# Minibinder design against N-formylglutamate amidohydrolase

The target is N-formylglutamate amidohydrolase from Rhodobacterales.

Target sequence: MVLSANDPSPARFFGTEAAGPWLLTCEHAGHAVPQALGDLGLARADLLDHIGWDPGALALAEALADRLGARGVAQPYSRLVIDCNRPAAAPDLMPAISDARLVPGNDGLSEAARAARWEQIHQPYHAAVAAARVGRSALVSVHSFTARKQGGAPRTTEIGVLARDGNALFRHLMAGLSEAWPGPVVANDPYEIEDDSDYTIPVHAEPHGLPHVLLEVRNDLLADDAGVTRVAAALAGVLKGFTP

Starting binder sequence: MSREIERLYDRIFALFEDPDISADDREARYRALDEILERRIESSDDEDDKRILENLQWEMRRMRKGRF

This is the structural model for those sequences.
Amino acid sequence: MVLSANDPSPARFFGTEAAGPWLLTCEHAGHAVPQALGDLGLARADLLDHIGWDPGALALAEALADRLGARGVAQPYSRLVIDCNRPAAAPDLMPAISDARLVPGNDGLSEAARAARWEQIHQPYHAAVAAARVGRSALVSVHSFTARKQGGAPRTTEIGVLARDGNALFRHLMAGLSEAWPGPVVANDPYEIEDDSDYTIPVHAEPHGLPHVLLEVRNDLLADDAGVTRVAAALAGVLKGFTP
Amino acid sequence: MSREIERLYDRIFALFEDPDISADDREARYRALDEILERRIESSDDEDDKRILENLQWEMRRMRKGRF
């Protein structure tokens, strides 16, 4: 067992239980590490940095849920423990290297240790998402990204809107958000959804024909309550106009 | 992590940091590094080294596409 009774559930619910069209997910919502895994051999600062979680993303997801009347599911463990937006075969599911930093607690993991994290965190989280999706007609996955990766150029995109199938929600949000947000809003930037690197959208939205987007907001925009409020207001203002 | 892997690590992250390398030269150096990583992954007898090399190759490929 990697999780004990004192460790949080891998699925944290937020928002309304009431019927309605919106489901929000947040796969990198926190930086918790199971007690059995200590600190993964990381300095506290590294665990709290963007390699460990998506700073501001949960706050944004909660603000969106309040504005939309949405149901939400968040995954509270650091993505370094196991990345719940990665498929089982991904080389960075439990990475030993992330953005030029070593993760010693992931070096030399046995097959049993790897299976335990999958079975006790990844599987239950996605079972919770699947259950919460029932009766919902749109899915928004909420993420944040760093303005600059180590060794990389500054990234000018402020809000990335990701979907690979051109679904109705994606088109609606791209059309409205270019007017509602003054900074750069870019389709499929800084990332693209791919089968070998993404899980939530390919598993929970695409096979069901569910209108969806994955949002990537630059995390400096989410550094305080005012920033979260501004981004949430712009996003919710556009999303409310969508008819699934 | 071996000294060879540390040197590959350093070369990969330095490649994307230098703004003066032309796009064609960066692509050529990227392909050379990717081939080195592929060979080392195939030839490695140490499972821990193999996982680190696979993780590193994955990171490099995503950096090339502007990911992370």

All structures here are computer models, and every binding outcome is predicted from them rather than measured.

## 1. Asparagine 55 to leucine

Carrying asparagine 55 to leucine, the binder is predicted to bind less well than the starting design. In the binder's third helix, Asn55 rests against target Pro95 and Ile97 and hydrogen-bonds to the backbone of Ala96 and Ile97. The variant cannot be placed reliably on the target. Leucine cannot make those bonds, which this particular background may depend on. The starting design remains the current lead.

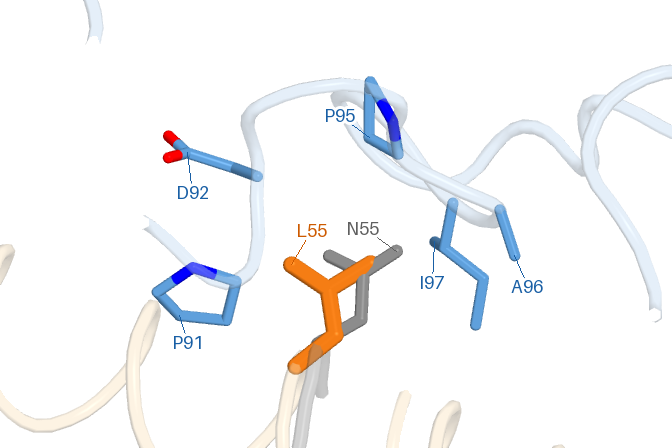
Asparagine 55 to leucine near target Pro91, Asp92, Pro95, Ala96 and Ile97, with the old side chain gray, the new one orange and target residues blue. Each close-up shows one of several predicted models, with close polar atoms joined by dashes; a bond that most other predictions lack is treated as absent in the text.

## 2. Glutamate 59 to alanine, arginine 62 to tyrosine

Owing to glutamate 59 to alanine and arginine 62 to tyrosine, the modelled complex weakens. Both third-helix residues sit near like charges, Glu59 by target Asp92 and Arg62 by target Arg86, and Arg62 also hydrogen-bonds to target Ser197. Although the mutations remove those charge pairings, no dependable binding arrangement emerges. Neither can be blamed individually, and both are dropped.

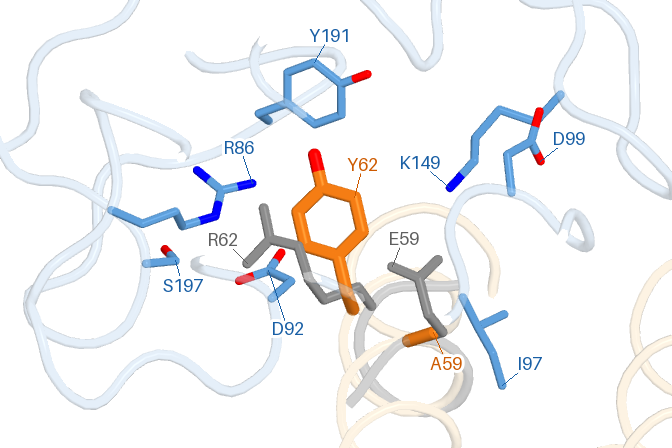
Glutamate 59 to alanine and arginine 62 to tyrosine, laid onto the earlier design's pose among target residues including Arg86, Asp92 and Ser197.

## 3. Tyrosine 9 to lysine, glutamate 17 to glycine

Predicted binding strength for the variant with tyrosine 9 to lysine and glutamate 17 to glycine seems higher than for the current lead. In the first helix, Tyr9 contacts target Ile97 and Ala100 and hydrogen-bonds to the Ala100 backbone, whereas Lys9 retains only Ile97. Gly17 preserves the backbone hydrogen bond from position 17 to target Gly151, and binder Glu59 gains a salt bridge with target Lys149. A more positive binder may suit this acid-rich site, but the two effects cannot be separated. Both mutations are carried forward.

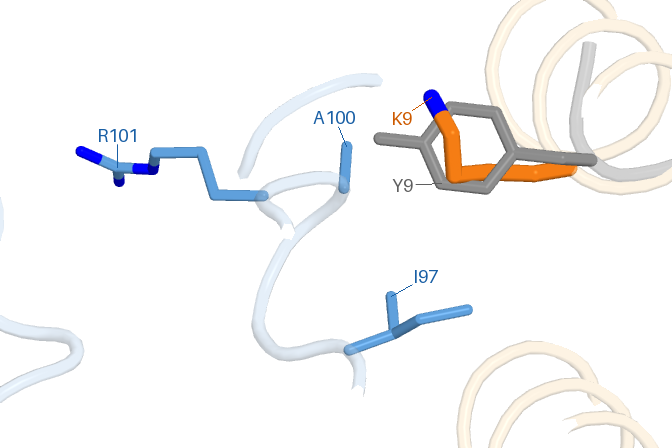
Tyrosine 9 to lysine beside target Ile97, Ala100 and Arg101.

## 4. Arginine 67 to tryptophan

The binder is altered by arginine 67 to tryptophan, and its predicted grip on the target loosens. Arg67, in the C-terminal tail, only grazes target Ala153, and Trp67 finds no lasting partner. So small a change in contacts does not explain the result. Arginine stays.

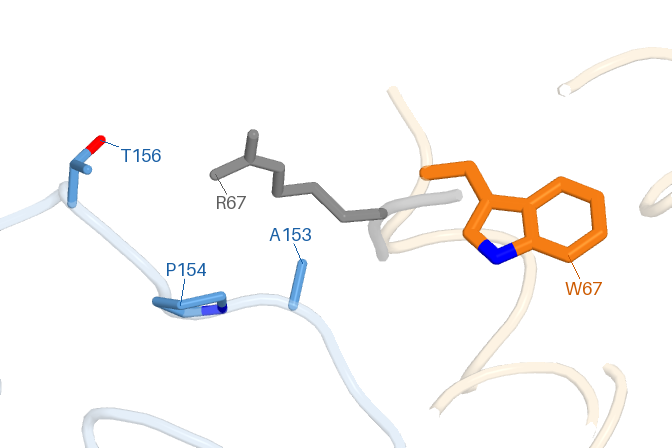
Arginine 67 to tryptophan near target Ala153, Pro154 and Thr156.

## 5. Phenylalanine 13 to tyrosine, asparagine 55 to leucine

Carrying phenylalanine 13 to tyrosine and asparagine 55 to leucine, the binder is expected to improve on the current lead. Tyr13, in the first helix, lies against target Asp99 and Ala100 just as phenylalanine does. Leu55 gives up asparagine's hydrogen bonds but spreads across target Pro91, Asp92, Pro95, Ala96 and Ile97, a largely nonpolar patch that plausibly suits it. Elsewhere, binder Arg62 regains its bond to target Ser197, and binder Arg67 forms a salt bridge with target Glu192.

The same leucine fares poorly in step 1, so either Tyr13 or the step 3 mutations may change its value, or Tyr13 may supply the gain itself. This variant becomes the current lead.

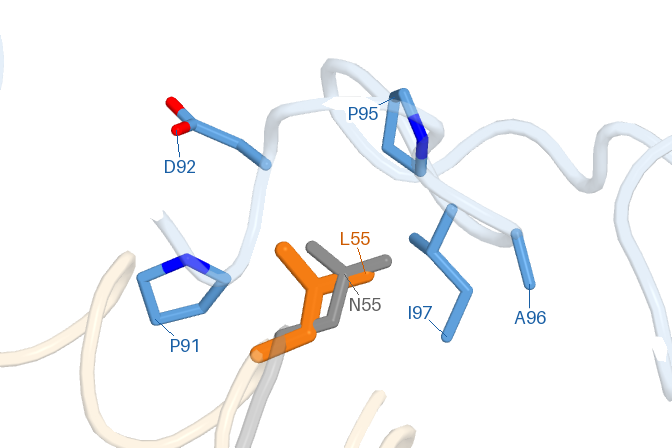
Asparagine 55 to leucine with target Pro91, Asp92, Pro95, Ala96 and Ile97.

## 6. Aspartate 48 to asparagine

Owing to aspartate 48 to asparagine, the complex is predicted to strengthen. Early in the third helix, Asp48 merely brushes target Gly108. Asn48 settles against that glycine and hydrogen-bonds to both its backbone and target Asp107. The likely reason is that an amide can donate a hydrogen bond to an aspartate, which another carboxylate would repel. The backbone of binder Met1 also bonds to Asp107, and binder Lys9 reaches target Leu102. The mutation is kept.

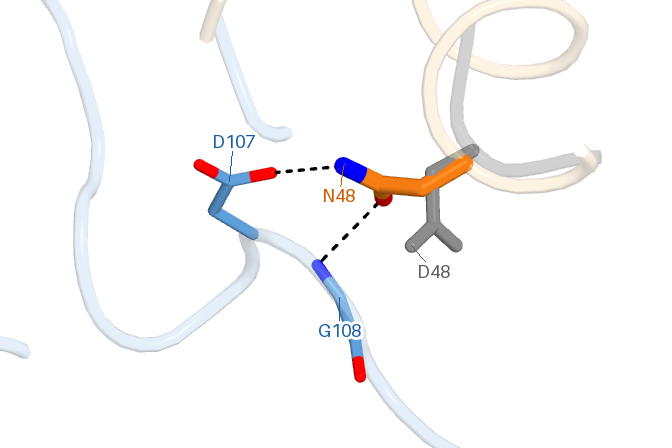
Aspartate 48 to asparagine beside target Asp107 and Gly108.

## 7. Lysine 50 to arginine, arginine 67 to tryptophan

Computed binding strength for the variant with lysine 50 to arginine and arginine 67 to tryptophan seems level with the current lead. Position 50, in the third helix, has no persistent target contact with either side chain. Position 67 trades its salt bridge with target Glu192 for packing against target Gly152 and Ala153. That packing, absent in step 4, may offset the lost charge pair, though a contribution from Arg50 cannot be excluded. Neither mutation is kept.

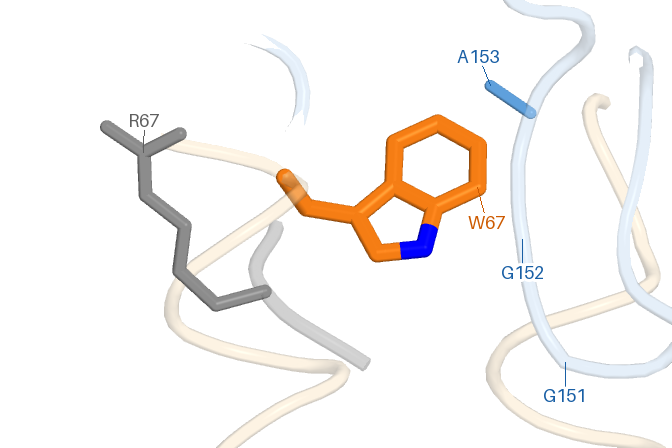
Arginine 67 to tryptophan near target Gly151, Gly152 and Ala153, with the old binder laid onto the new pose.

## 8. Tryptophan 58 to histidine

The binder is altered by tryptophan 58 to histidine, and its predicted grip loosens severely. From the third helix, Trp58 contacts target Pro91, Asp92, Asp196 and Ser197 and hydrogen-bonds to Asp92. With histidine, the binder's placement becomes uncertain. The smaller ring probably cannot bridge these two target loops, which suggests that tryptophan anchors the interface. Trp58 stays.

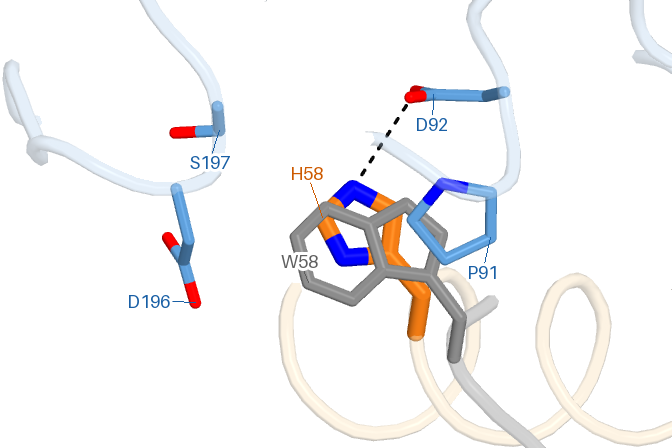
Tryptophan 58 to histidine among target Pro91, Asp92, Asp196 and Ser197.

## 9. Arginine 62 to glutamine

Carrying arginine 62 to glutamine, the binder is impaired in predicted binding relative to the current lead. Arg62's proximity to target Arg86 looks unfavorable, yet neutral Gln62 makes no stable contact, and binder Met1 loses its backbone bond to target Asp107. Arginine may help through its overall charge or its occasional bond to target Ser197, although the current lead lacks that bond. The mutation is dropped.

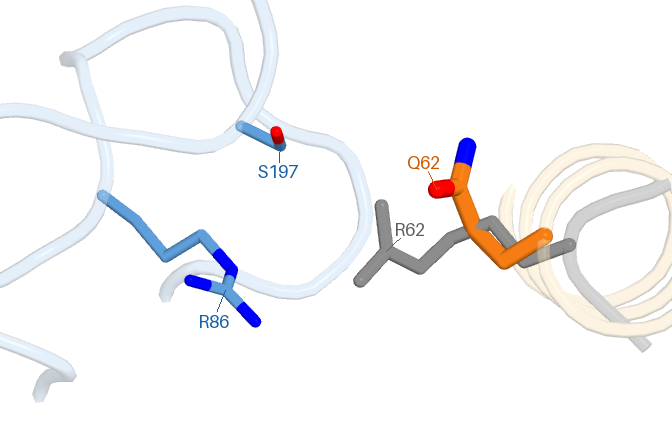
Arginine 62 to glutamine near target Arg86 and Ser197.

## 10. Lysine 9 to leucine

Owing to lysine 9 to leucine, the modelled complex weakens. In the current lead, binder Lys9 lies along target Ile97 and Leu102 and hydrogen-bonds to the Ala100 backbone. Leu9 keeps only Ile97, while binder Met1 loses its bond to target Asp107 and binder Tyr13 its contact with target Asp99. The position appears to favor a long side chain with a polar tip, which lysine and the original tyrosine both provide. Lysine stays.

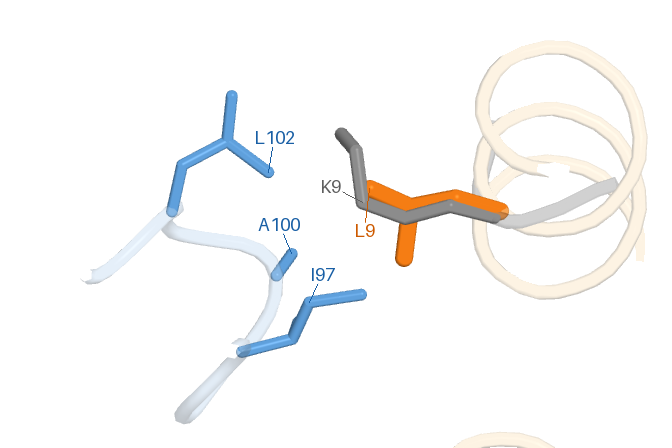
Lysine 9 to leucine beside target Ile97, Ala100 and Leu102.

## 11. Glutamate 54 to alanine

Predicted binding strength for the glutamate 54 to alanine variant seems level with the current lead. Either side chain at this third-helix position only skims target Pro91, so the glutamate probably contributes little. Binder Ile52 picks up a contact with target Ala96 without evident benefit. The current lead is unchanged.

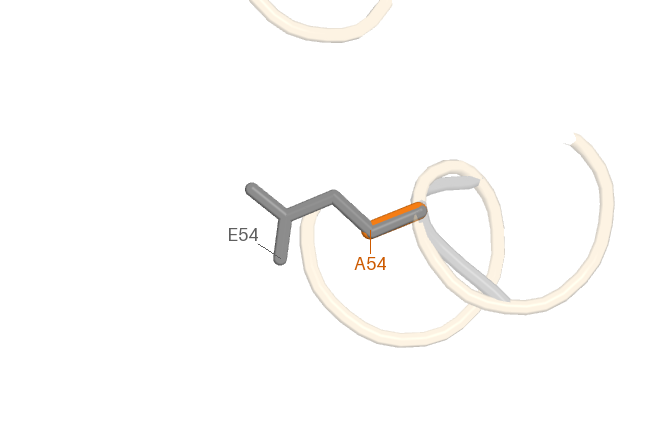
Glutamate 54 to alanine, with no target residue close enough to be drawn.

## 12. Glutamate 59 to tryptophan, arginine 62 to aspartate

The binder is altered by glutamate 59 to tryptophan and arginine 62 to aspartate, and its expected grip becomes far looser. In the current lead, Glu59 has no regular partner and Arg62 sits near target Arg86. Aspartate might seem a natural match for Arg86, but the variant has no convincing bound position. The bulky tryptophan may crowd the interface, or the aspartate may be repelled by the site's acidic residues. Both are dropped, and as in steps 2 and 9, replacing Arg62 accompanies a predicted loss.

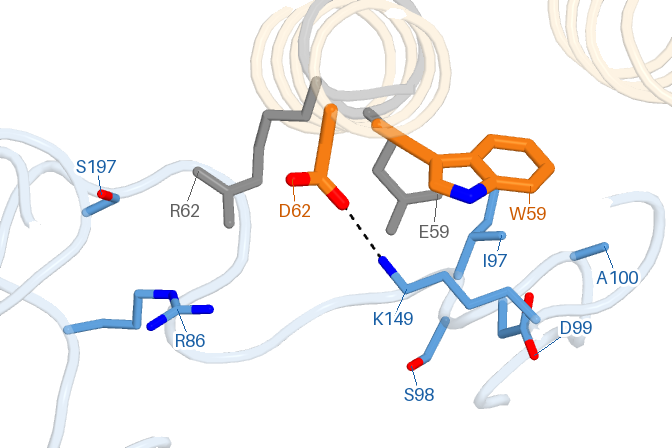
Glutamate 59 to tryptophan and arginine 62 to aspartate among target residues including Arg86, Asp99, Lys149 and Ser197.

## 13. Phenylalanine 16 to histidine

Carrying phenylalanine 16 to histidine, the binder is predicted to improve on the current lead. Late in the first helix, Phe16 makes glancing contact with target Gly151 and Gly152, and His16 adds an equally light touch on Gln150. Elsewhere, binder Ile52 meets target Ala96, and the backbone of binder Phe68 hydrogen-bonds to target Arg155. A polar ring may suit this loop better, but the local contacts explain little, and the Ile52 contact brings no gain in step 11. His16 is carried forward.

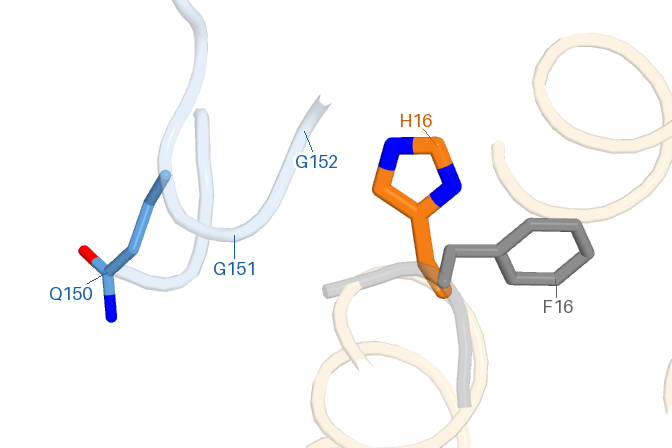
Phenylalanine 16 to histidine near target Gln150, Gly151 and Gly152.

## 14. Glutamate 6 to leucine

Owing to glutamate 6 to leucine, the complex is computed to strengthen. Early in the first helix, Glu6 scarcely reaches target Leu102, while Leu6 packs against it. Replacing a charge with a hydrophobic partner probably buries Leu102 more effectively. This variant becomes the current lead.

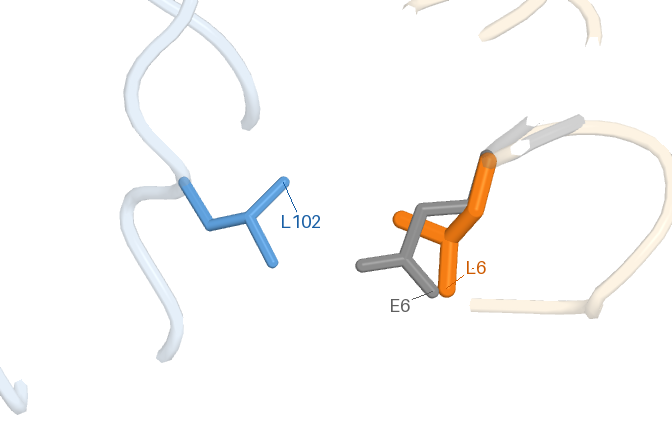
Glutamate 6 to leucine beside target Leu102.

## 15. Glutamate 54 to alanine

Expected binding strength for the glutamate 54 to alanine variant again seems level with the current lead. Both side chains remain at the fringe of target Pro91, so the additions of His16 and Leu6 appear to leave this position peripheral. Glutamate stays.

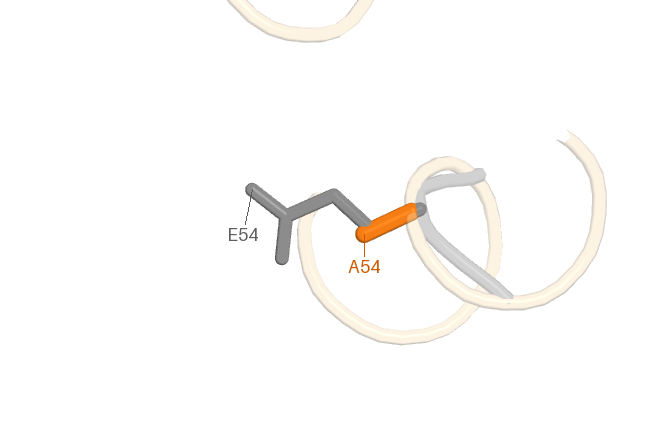
Glutamate 54 to alanine, where no target residue lies near enough to be shown.

## The resulting design

The best design is the one from step 14. It carries Leu6, Lys9, Tyr13, His16, Gly17, Asn48 and Leu55, and is predicted to bind far better than the starting design, through a confidently modelled interface.

Final binder sequence: MSREILRLKDRIYALHGDPDISADDREARYRALDEILERRIESSDDENDKRILELLQWEMRRMRKGRF

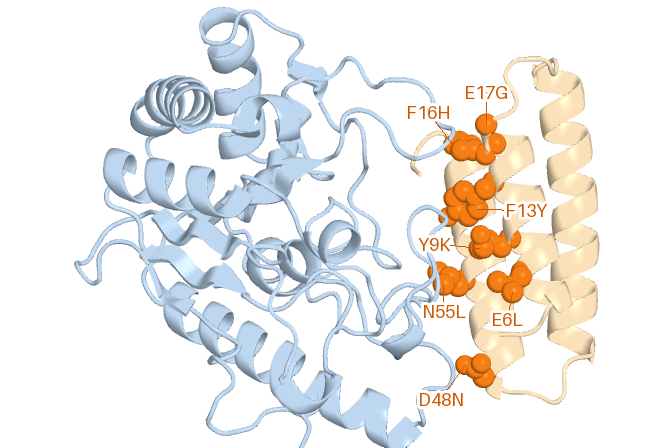
The whole final complex, with the target pale blue, the binder pale orange and the side chains that differ from the start as orange spheres.

## What this target wants from a binder

The predictions favor nonpolar cover for the target loop from Pro91 to Leu102, supplied by binder Met1, Leu6, Ile52, Leu55 and Leu56, though the value of Leu55 may depend on the surrounding sequence. They also favor side chains that both pack and donate a hydrogen bond: binder Trp58 at target Asp92, Lys9 and Tyr13 at the target Ala100 backbone, and neutral Asn48 at target Asp107 and Gly108.

Around this core, binder Arg51 pairs with target Glu111, and binder Arg67 with target Asp189 and Glu192. Histidine is preferred to phenylalanine at binder position 16, while position 54 accepts glutamate or alanine.

The models argue against shrinking Trp58 to histidine, putting leucine at position 9, and placing acidic side chains opposite target Asp107 or Leu102. They also favor keeping Arg62 despite its nearness to target Arg86, since every variant that replaces it is predicted to bind more weakly.